The target is a protein-tyrosine-phosphatase from Corynebacterium.

Target sequence: MADTKNHNGTNHNGPKTYSINFVCTGNICRSPMAEVMARQAIKDAGLATQVDIASCGIDGWHVGEGADERTVAELREIGLDGSDHVAQQFGPPAGDTDLFIAMDTGHRSTLIARGVDENRVALMRSFDPEAEDEPSVADPYYGGVDGFTRVRKEIEASLPGLIEHIQSQLD

Starting antibody Fv, with VH and VL each numbered sequentially: VH: QVQLKQSGPGLVQPSQSLSITCTVSGFSLTSFFIHWVRQSPGKGLEWLGVIPFDDKKHYNTPFTSRLSINKDNSKSQVFFKMNSLQSNDTAIYYCARPTQDSFNILEYWGQGTLVTVSA VL: DILLTQSPVILSVSPGERVSFSCRASQSAGYDLHWYQQRTNGSPRLLIKYISESIDGIPSRFSGSGSGTDFTLSINSVESEDIADYYCQQQYAKQITFGAGTKLELK

Modelled complex:
């Protein structure tokens, strides 16, 4: 008997939904930026009632904090508001998320080590056809303002492929 | 090669100040937090504080009033100062750098500086 | 603050035996529980991060496990170079605390 509540969002017994969780180290720089940007892209694509978006961190150091002020500033430059973010650590129930989107290869490896099936983890830049040899969105925390702008642009370039993927899962 | 080298051991009189310099190599102080931890027979390993690259220093609460951590990125040096030492401050003091992918998991440690506060 | 209680204070074992070190947290530290080794006159050495994740250059005989508030470091087959003190550390929500340590010695 097939499980009608599988992890890829093809549930035939209830409202069809797809859930995504963006993952970085502290949940204050890269993954909140991706979350806010992806939420807007999902809304613009008419998918807001079908897709749940969240983010978390591998590490619990920043739990309870807001996004990095530089992340908030980058989002503001494109008319988005990251000021309500509250950092949280990856935790149960991981089985309810259809797809984790890891910002770098280290985040991917850690999710798999914590029991997430590797077919439920994708790298952010795997959705950008122009990112052939560069699978990771590098941590901007140690760099200057230019690093946060690079992160935003790398996420932005990945969003069309992500939306296409989500639409394919909802079909 | 990542290294953290600390200035040598010290004998400190009660109520005096302690100063330790941690000189780093193999990485940039603009790219990594530097933590300070001490180790004493009475209290074991005790986290003292951290200086992140953005100067928002975070000190463990009992030390806030007497601890000052500063750095000079161009010299690759971190400066630890603690005032008003007493005999229970006798300890080995360490500077430490975190792992590449975390801010607070301490991978590389200095050799330690034994500080003795005379009775 | 999250307090870490390590037990026992001392473990005495023969070479080749399996040994386990206990660390109990006063409240959940999430995944933020790490293990260190310290040999006599040495600085702490990171062994295991995030409960069970391996560190490059650490022998595979070291492993970590646990969840919630109860955590374990294990050495599958003790070697003489493993004689040291072992510490757990947590770093959840801007707190860094260490356990008091467990001394491993040979019989």
């Amino acid at each position: 008997m097939a499980d009608t509540k599988n992890h890829n969002g093809t549930n035939h017994n209830g409202p069809k939904t797809y859930s995504i969780n963006f993952v970085c180290t502290g949940n204050i720089c890269r993954s909140p930026m991706a979350e806010v940007m992806a939420r807007q892209a999902i809304k613009d694509a008419g998918l807001a009632t079908q897709v749940d978006i969240a983010s978390c961190g591998i590490d619990g150091w920043h739990v309870g904090e807001g996004a990095d002020e530089r992340t908030v500033a980058e989002l503001r430059e494109i008319g988005l508001d990251g000021s309500d973010h509250v950092a949280q650590q990856f935790g149960p129930p991981a089985g309810d998320t259809d797809l984790f989107i890891a910002m770098d290869t280290g985040h991917r490896s850690t999710l798999i080590a914590r029991g997430v099936d590797e077919n439920r983890v994708a790298l952010m830049r795997s959705f950008d056809p122009e990112a052939e040899d560069e699978p990771s969105v590098a941590d901007p925390y140690y760099g200057g303002v230019d690093g946060f702008t690079r992160v935003r642009k790398e996420i932005e370039a990945s969003l069309p492929g992500l939306i296409e993927h989500i639409q394919s899962q909802l079909d | 090669q990542v290294q953290l080298k600390q200035s040598g051991p010290g004998l400190v009189q009660p109520s005096q100040s302690l100063s330790i310099t941690c000189t780093v190599s193999g990485f940039s102080l603009t790219s990594f937090f530097i933590h300070w931890v001490r180790q004493s027979p009475g209290k074991g390993l005790e986290w003292l504080g951290v200086i992140p690259f953005d100067d928002k220093k975070h000190y463990n609460t009992p030390f806030t009033s007497r601890l000052s951590i500063n750095k000079d990125n161009s010299k690759s040096q971190v400066f630890f100062k603690m005032n008003s030492l007493q005999s229970n401050d006798t300890a080995i003091y360490y500077c430490a750098r975190p792992t590449q992918d975390s801010f607070n998991i301490l991978e590389y440690w200095g050799q330690g500086t034994l500080v003795t506060v005379s009775a | 603050d999250i307090l870490l209680t390590q037990s026992p204070v001392i473990l005495s074992v023969s070479p080749g035996e399996r040994v386990s070190f206990s660390c109990r947290a006063s409240q959940s530290a999430g995944y933020d529980l790490h293990w260190y080794q310290q040999r006599t006159n040495g600085s702490p050495r990171l062994l295991i991060k995030y409960i069970s994740e391996s560190i490059d250059g650490i022998p595979s005989r070291f492993s970590g496990s646990g969840s919630g508030t109860d955590f374990t470091l294990s050495i599958n087959s003790v070697e003489s170079e493993d004689i040291a003190d072992y510490y757990c550390q947590q770093q959840y929500a801007k707190q860094i605390t260490f356990g008091a340590g467990t001394k491993l010695e040979l019989k």

The structures and effects on binding described here are computed predictions, presumably reasonable guesses but never measured.

## Mutant 1: VL Y31F

Is VL Y31F harmful or helpful?

Result: Harmful, by prediction. In CDR-L1, VL Y31 lies against target Q89, F90 and R114 and makes a backbone hydrogen bond to Q89. Phenylalanine keeps F90 and R114 but loses Q89. The hydroxyl may help seat the residue so that its backbone can bond, and the tyrosine stays.

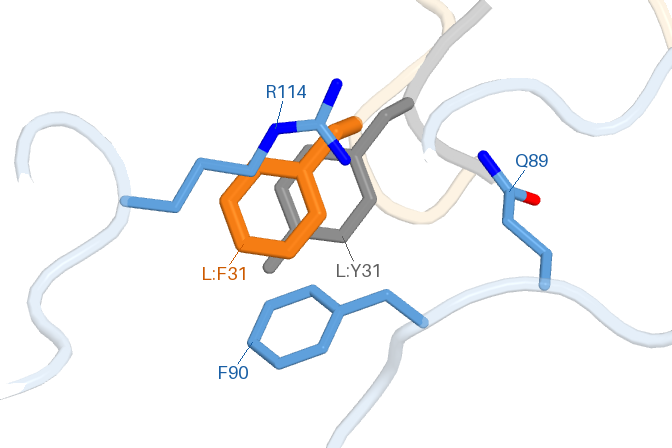
VL Y31F with target Q89, F90 and R114, showing the old side chain in gray, the new one in orange and the target's residues in blue. Dashes in these pictures mark polar contacts in a single prediction; the text follows the consensus of the predictions, so the two can differ.

## Mutant 2: VL Y50M

Is binding to the target diminished in the VL Y50M mutant?

Result: Yes, predicted binding is greatly diminished. VL Y50, in CDR-L2, rests on target I58 and D59 and hydrogen-bonds to D59. Methionine, which cannot donate that bond, meets target R114 instead. The binder shifts, and VH F33 and VH F103 lose target Y141. A polar partner for D59 seems to help hold the Fv in place, so the change is dropped.

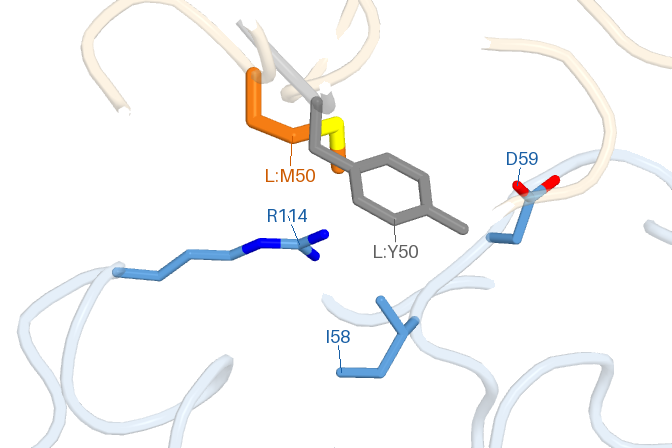
VL Y50M with target I58, D59 and R114.

## Mutant 3: VH Q100L

What verdict describes the binding consequence of VH Q100L?

Result: None, as modelled. Neither glutamine nor leucine at this CDR-H3 position makes lasting contact with the target, which probably explains the indifference. The starting Fv remains the best design so far.

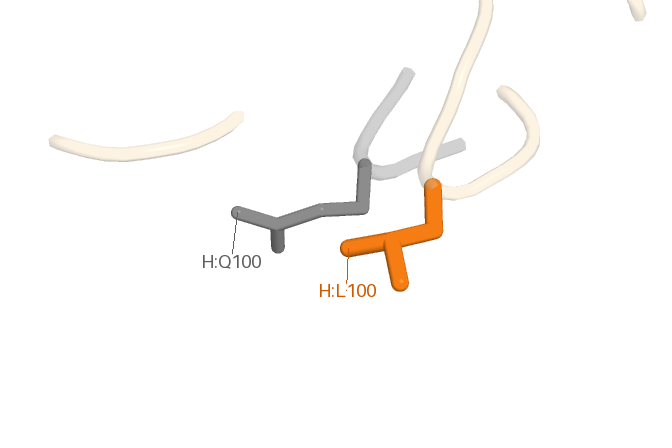
VH Q100L, with no target residue near enough to draw.

## Mutant 4: VH F103L

Will the target be bound less tightly after VH F103L?

Result: No, about equally tightly, the prediction says. The CDR-H3 phenylalanine touches target H62, Y141 and Y142, while the smaller leucine holds only Y142. The contacts do not explain why this loss costs so little. With nothing gained, phenylalanine stays.

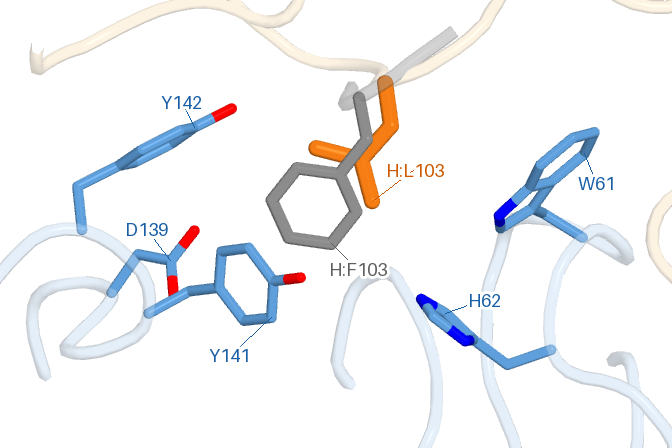
VH F103L with target W61, H62, D139, Y141 and Y142.

## Mutant 5: VH F53R + VL Y92I + VL K94I

After VH F53R + VL Y92I + VL K94I, does the Fv bind more or less avidly?

Result: Far less avidly, by prediction. In CDR-H2, arginine at VH 53 keeps target Y141 but loses Y142. In CDR-L3, VL 92 gives up target G60 and V63. VL 94 still touches target W61, but loses its backbone hydrogen bond there and its salt bridge to target E65. Any of these losses could matter, and none of the changes is kept.

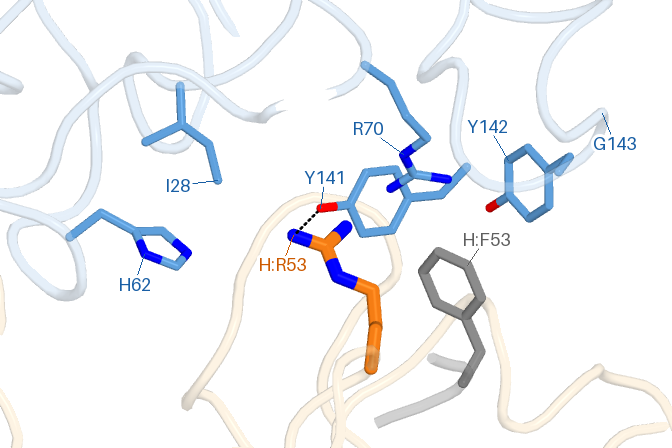
VH F53R with target residues including H62, R70, Y141 and Y142.

## Mutant 6: VL I96V

Does VL I96V harm binding or help it?

Result: It is predicted to help. This CDR-L3 residue touches target W61 both before and after losing a carbon. Framework residue VH W47 now meets W61 too, and VH F103 reaches target T25. Valine may let the target's bulky indole settle better, though the VH W47 contact also appears in mutants that bring no gain. VL I96V is carried forward.

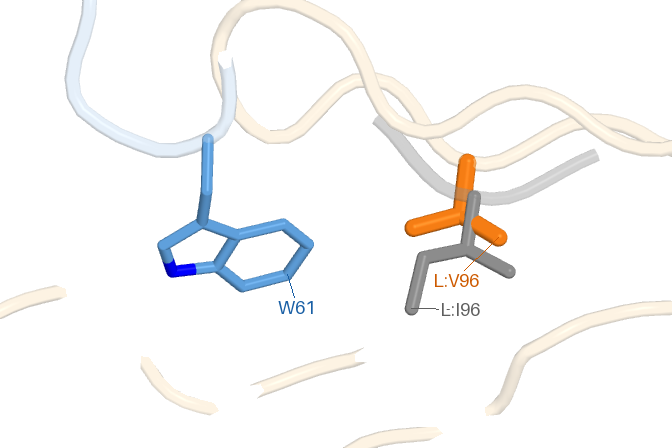
VL I96V with target W61.

## Mutant 7: VH T30S + VH I105P

Is binding diminished in the VH T30S + VH I105P mutant?

Result: No, it is computed to be essentially undiminished. VH T30 in CDR-H1 only grazes target Y142, as VH I105 in CDR-H3 does target D59. Neither replacement holds a stable contact, but there is presumably little to lose. Both changes are set aside.

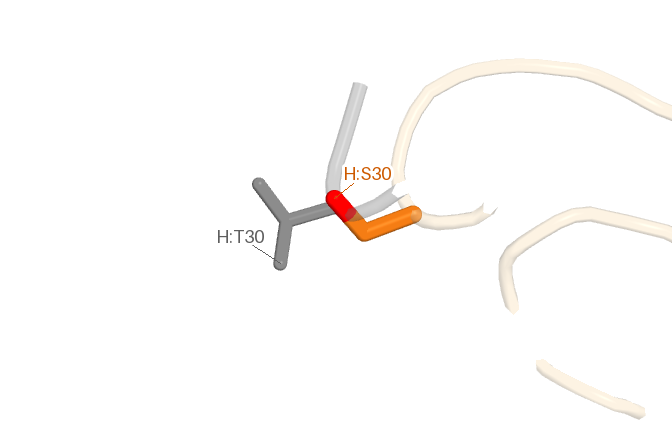
VH T30S, with no target residue close enough to show.

## Mutant 8: VL Q95T

What does VL Q95T do to binding?

Result: Nothing, as far as the prediction can tell. The CDR-L3 glutamine has no persistent contact, and threonine merely brushes target W61, probably too lightly to matter. The best design so far is unchanged.

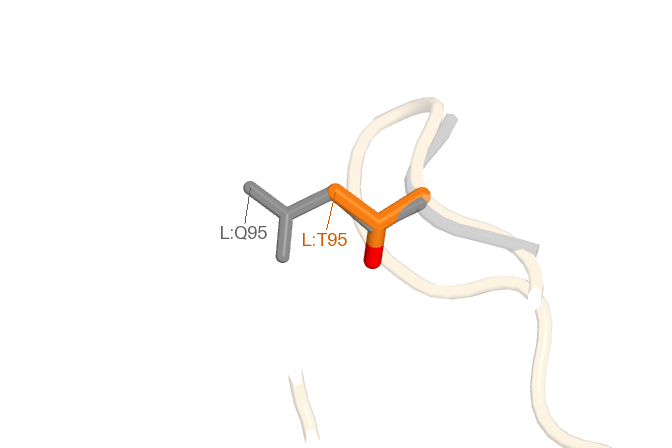
VL Q95T, with no target residue within drawing range.

## Mutant 9: VL V96L

Will the target be bound less tightly after VL V96L?

Result: Yes, less tightly, as modelled. Although larger than valine, leucine scarcely reaches target W61, and VH F103 loses target T25. Isoleucine and valine both branch at the beta carbon and both sit against W61, whereas leucine branches farther out. Shape seems to count for more than hydrophobic bulk, and valine stays.

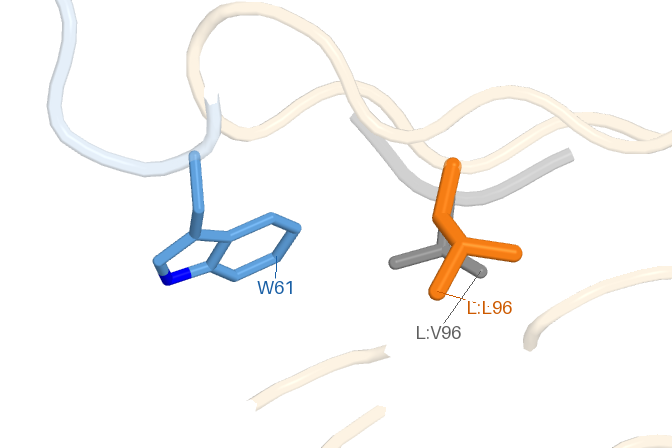
VL V96L with target W61.

## Mutant 10: VL A93K

After VL A93K, is the target bound more or less avidly?

Result: More avidly, the prediction suggests. The backbone of this CDR-L3 residue keeps its hydrogen bond to the backbone of target G60, and lysine adds contact with target V63. No salt bridge appears, so the gain plausibly comes from the long hydrocarbon stem of lysine lying against valine. VL A93K joins the best design so far.

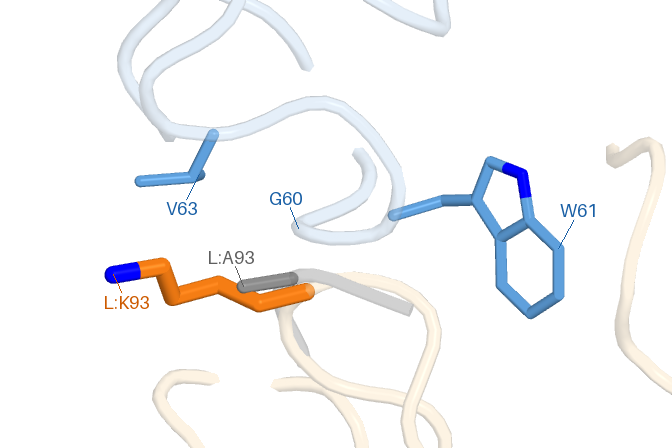
VL A93K with target G60, W61 and V63.

## Mutant 11: VL Y31D + VL D32T + VL Q91Y

Is VL Y31D + VL D32T + VL Q91Y harmful or helpful?

Result: Very harmful, by prediction. Aspartate at VL 31 gains a salt bridge to target R114 but abandons Q89 and F90. Threonine at VL 32 loses the hydrogen bonds to target G60 and Q89. In CDR-L3, tyrosine at VL 91 trades a bond to target D59 for one to the W61 backbone, and the binder shifts. The new polar contacts apparently cannot replace the old arrangement, and all three changes are dropped.

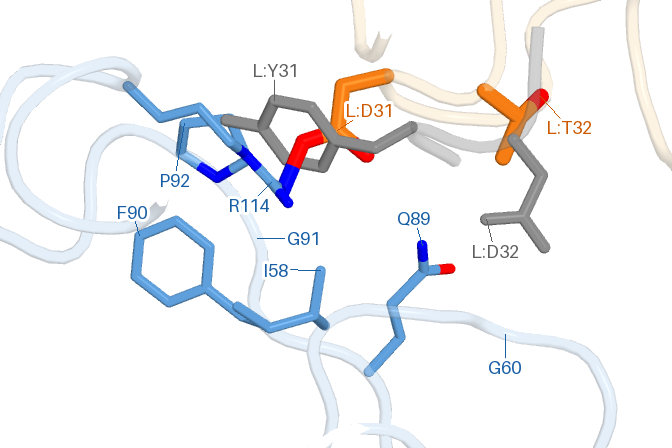
VL Y31D + VL D32T with target residues including G60, Q89, F90 and R114.

## Mutant 12: VH F33L + VH I105L + VL E53K

Is binding diminished by VH F33L + VH I105L + VL E53K?

Result: Yes, predicted binding is diminished. In CDR-H1, leucine at VH 33 still touches target Y142 but loses a backbone hydrogen bond to it, along with contact to Y141. VH 105 loses only a faint touch on target D59. In CDR-L2, reversing the charge at VL 53 exchanges a salt bridge with target R114 for hydrogen bonds to S109 and T110. The lost ring and salt bridge are both plausible causes, and the set is discarded.

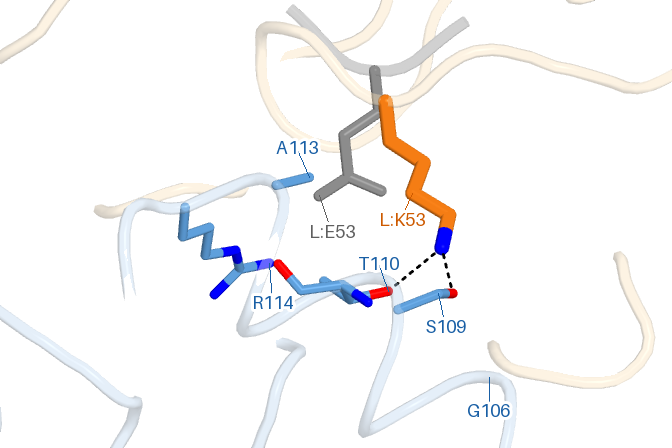
VL E53K with target G106, S109, T110, A113 and R114.

## Mutant 13: VL Y92F

Which verdict sums up the binding consequence of VL Y92F?

Result: None, by prediction. Phenylalanine covers target G60 and V63 as tyrosine does, suggesting that the ring does the work and the hydroxyl is dispensable, unlike at VL 31. Tyrosine is retained.

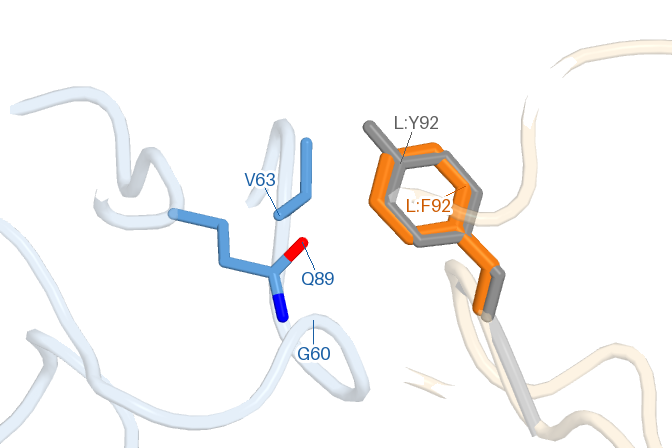
VL Y92F with target G60, V63 and Q89.

## Mutant 14: VH P52Y + VL Q91S

Will the target be held less tightly after VH P52Y + VL Q91S?

Result: No, more tightly, as computed. The CDR-H2 proline makes no lasting contact, whereas tyrosine hydrogen-bonds to target W61. Serine at VL 91 gives up the bond to target D59 but still touches W61, which VH H35 and VH V50 now meet as well. Fuller enclosure of the tryptophan may explain the gain, though neither change is tested alone. Both are carried forward.

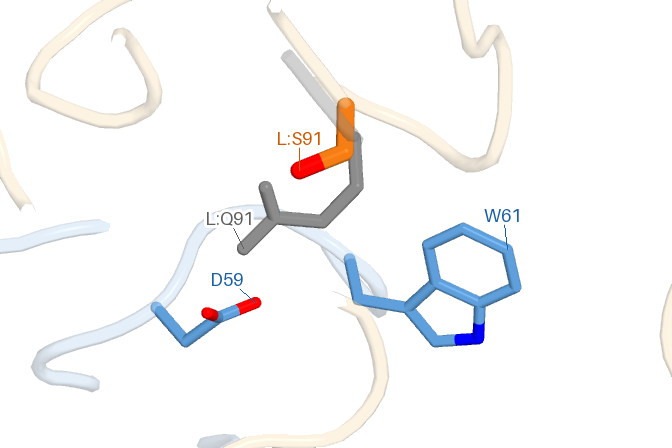
VL Q91S with target D59 and W61.

## Mutant 15: VL D32G

After VL D32G, does the Fv bind more or less avidly?

Result: Much less avidly, by prediction. VL D32 sits near target D59, so removing its negative charge might look attractive. But it also hydrogen-bonds to target Q89 and the G60 backbone. Glycine loses these bonds, and neighbouring VL Y31 lets go of Q89 too. The bonds seem to outweigh any repulsion, and glycine may also loosen the loop. Aspartate stays.

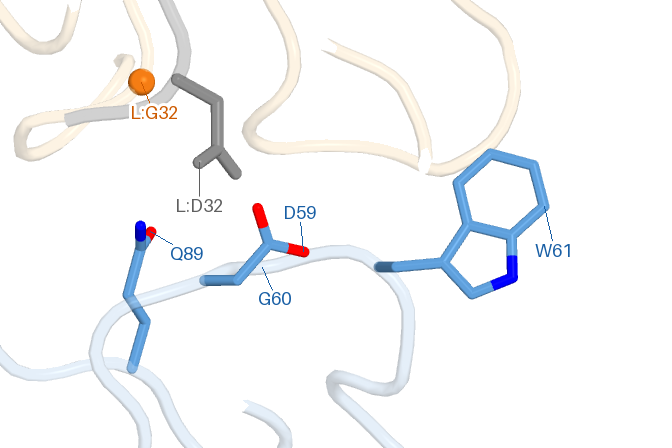
VL D32G with target D59, G60, W61 and Q89.

## Mutant 16: VH S31N + VH N104A + VL Q95T

Is VH S31N + VH N104A + VL Q95T harmful or helpful?

Result: Helpful, as modelled. VH 31, in CDR-H1, only skims target Y142 either way. In CDR-H3, alanine at VH 104 stays against target W61 but loses asparagine's hydrogen bond to D59. VL T95, neutral on its own earlier, brushes W61, while VL S91 loses its contact there. These contacts do not explain the gain, and no single change can take the credit. All three are kept.

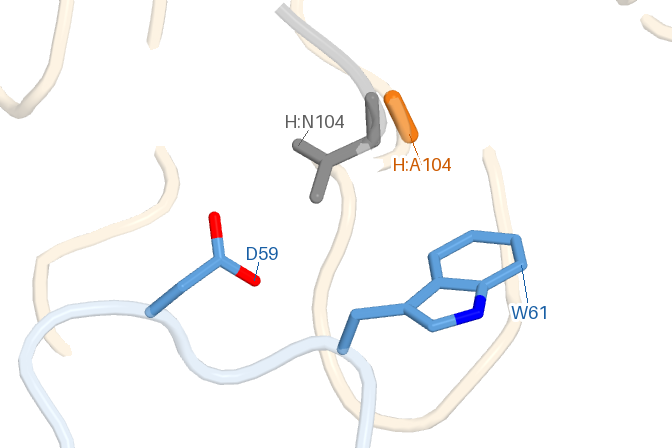
VH N104A with target D59 and W61.

## Mutant 17: VL Y50R

Is binding diminished in the VL Y50R mutant?

Result: No, it is expected to be about the same. Arginine preserves contact with target I58 and D59 and replaces the hydrogen bond to D59 with a salt bridge. Unlike methionine, it still offers that aspartate a polar partner, though repulsion from nearby target R114 may cancel any benefit. Tyrosine stays.

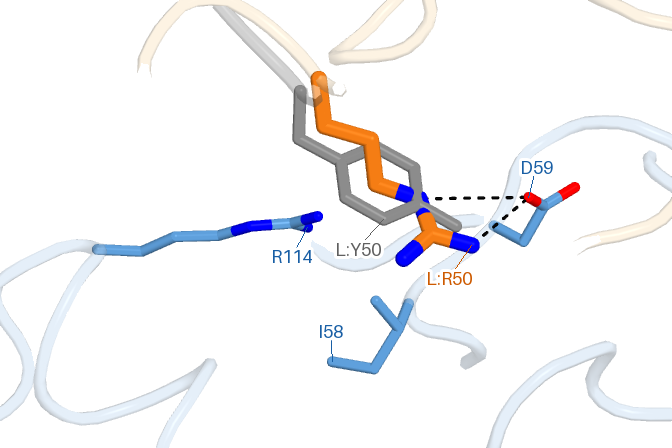
VL Y50R with target I58, D59 and R114.

## What does this target want from a binder?

The best design overall is mutant 16, which carries VH S31N + P52Y + N104A and VL Q91S + A93K + Q95T + I96V. It is predicted to bind far better than the starting Fv, and its interface is modelled with confidence.

Final sequence: VH: QVQLKQSGPGLVQPSQSLSITCTVSGFSLTNFFIHWVRQSPGKGLEWLGVIYFDDKKHYNTPFTSRLSINKDNSKSQVFFKMNSLQSNDTAIYYCARPTQDSFAILEYWGQGTLVTVSA VL: DILLTQSPVILSVSPGERVSFSCRASQSAGYDLHWYQQRTNGSPRLLIKYISESIDGIPSRFSGSGSGTDFTLSINSVESEDIADYYCQQSYKKTVTFGAGTKLELK

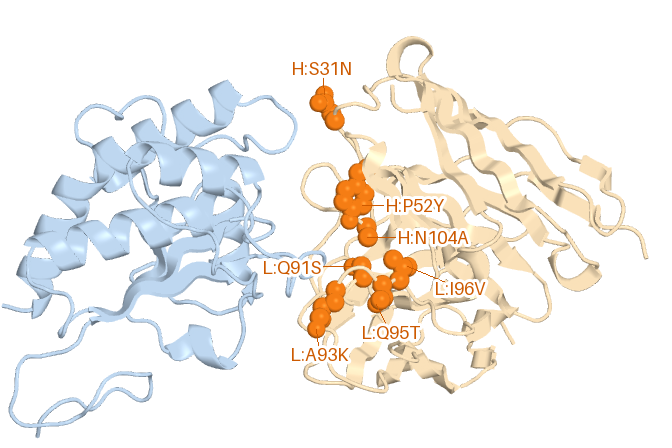
The final complex, with the target in pale blue, the binder in pale orange and side chains that differ from the start as orange spheres.

The predictions favor a close-fitting, largely hydrophobic pocket for target W61. It is lined by VH H35, W47, V50, F103 and A104 and by VL K94 and V96, with a hydrogen bond from VH Y52. At VL 96, small, beta-branched valine does best. Alongside, VL K93 and K94 pair their backbones with target G60 and W61, and their long side chains reach target V63 and E65, respectively.

They also favor tyrosine at VL 31 and hydrogen-bonding aspartate at VL 32 beside target Q89, and a donor such as tyrosine or arginine at VL 50 for target D59. Less certainly, since the evidence comes from combined changes, they favor an acid at VL 53 facing target R114, an aromatic ring at VL 92, and rings at VH 33 and 53 by target Y141 and Y142.

The choices to avoid, on these predictions, are leucine at VL 96 and side chains that strip away the polar contacts at VL 31, 32 or 50, even when doing so removes an apparent charge clash.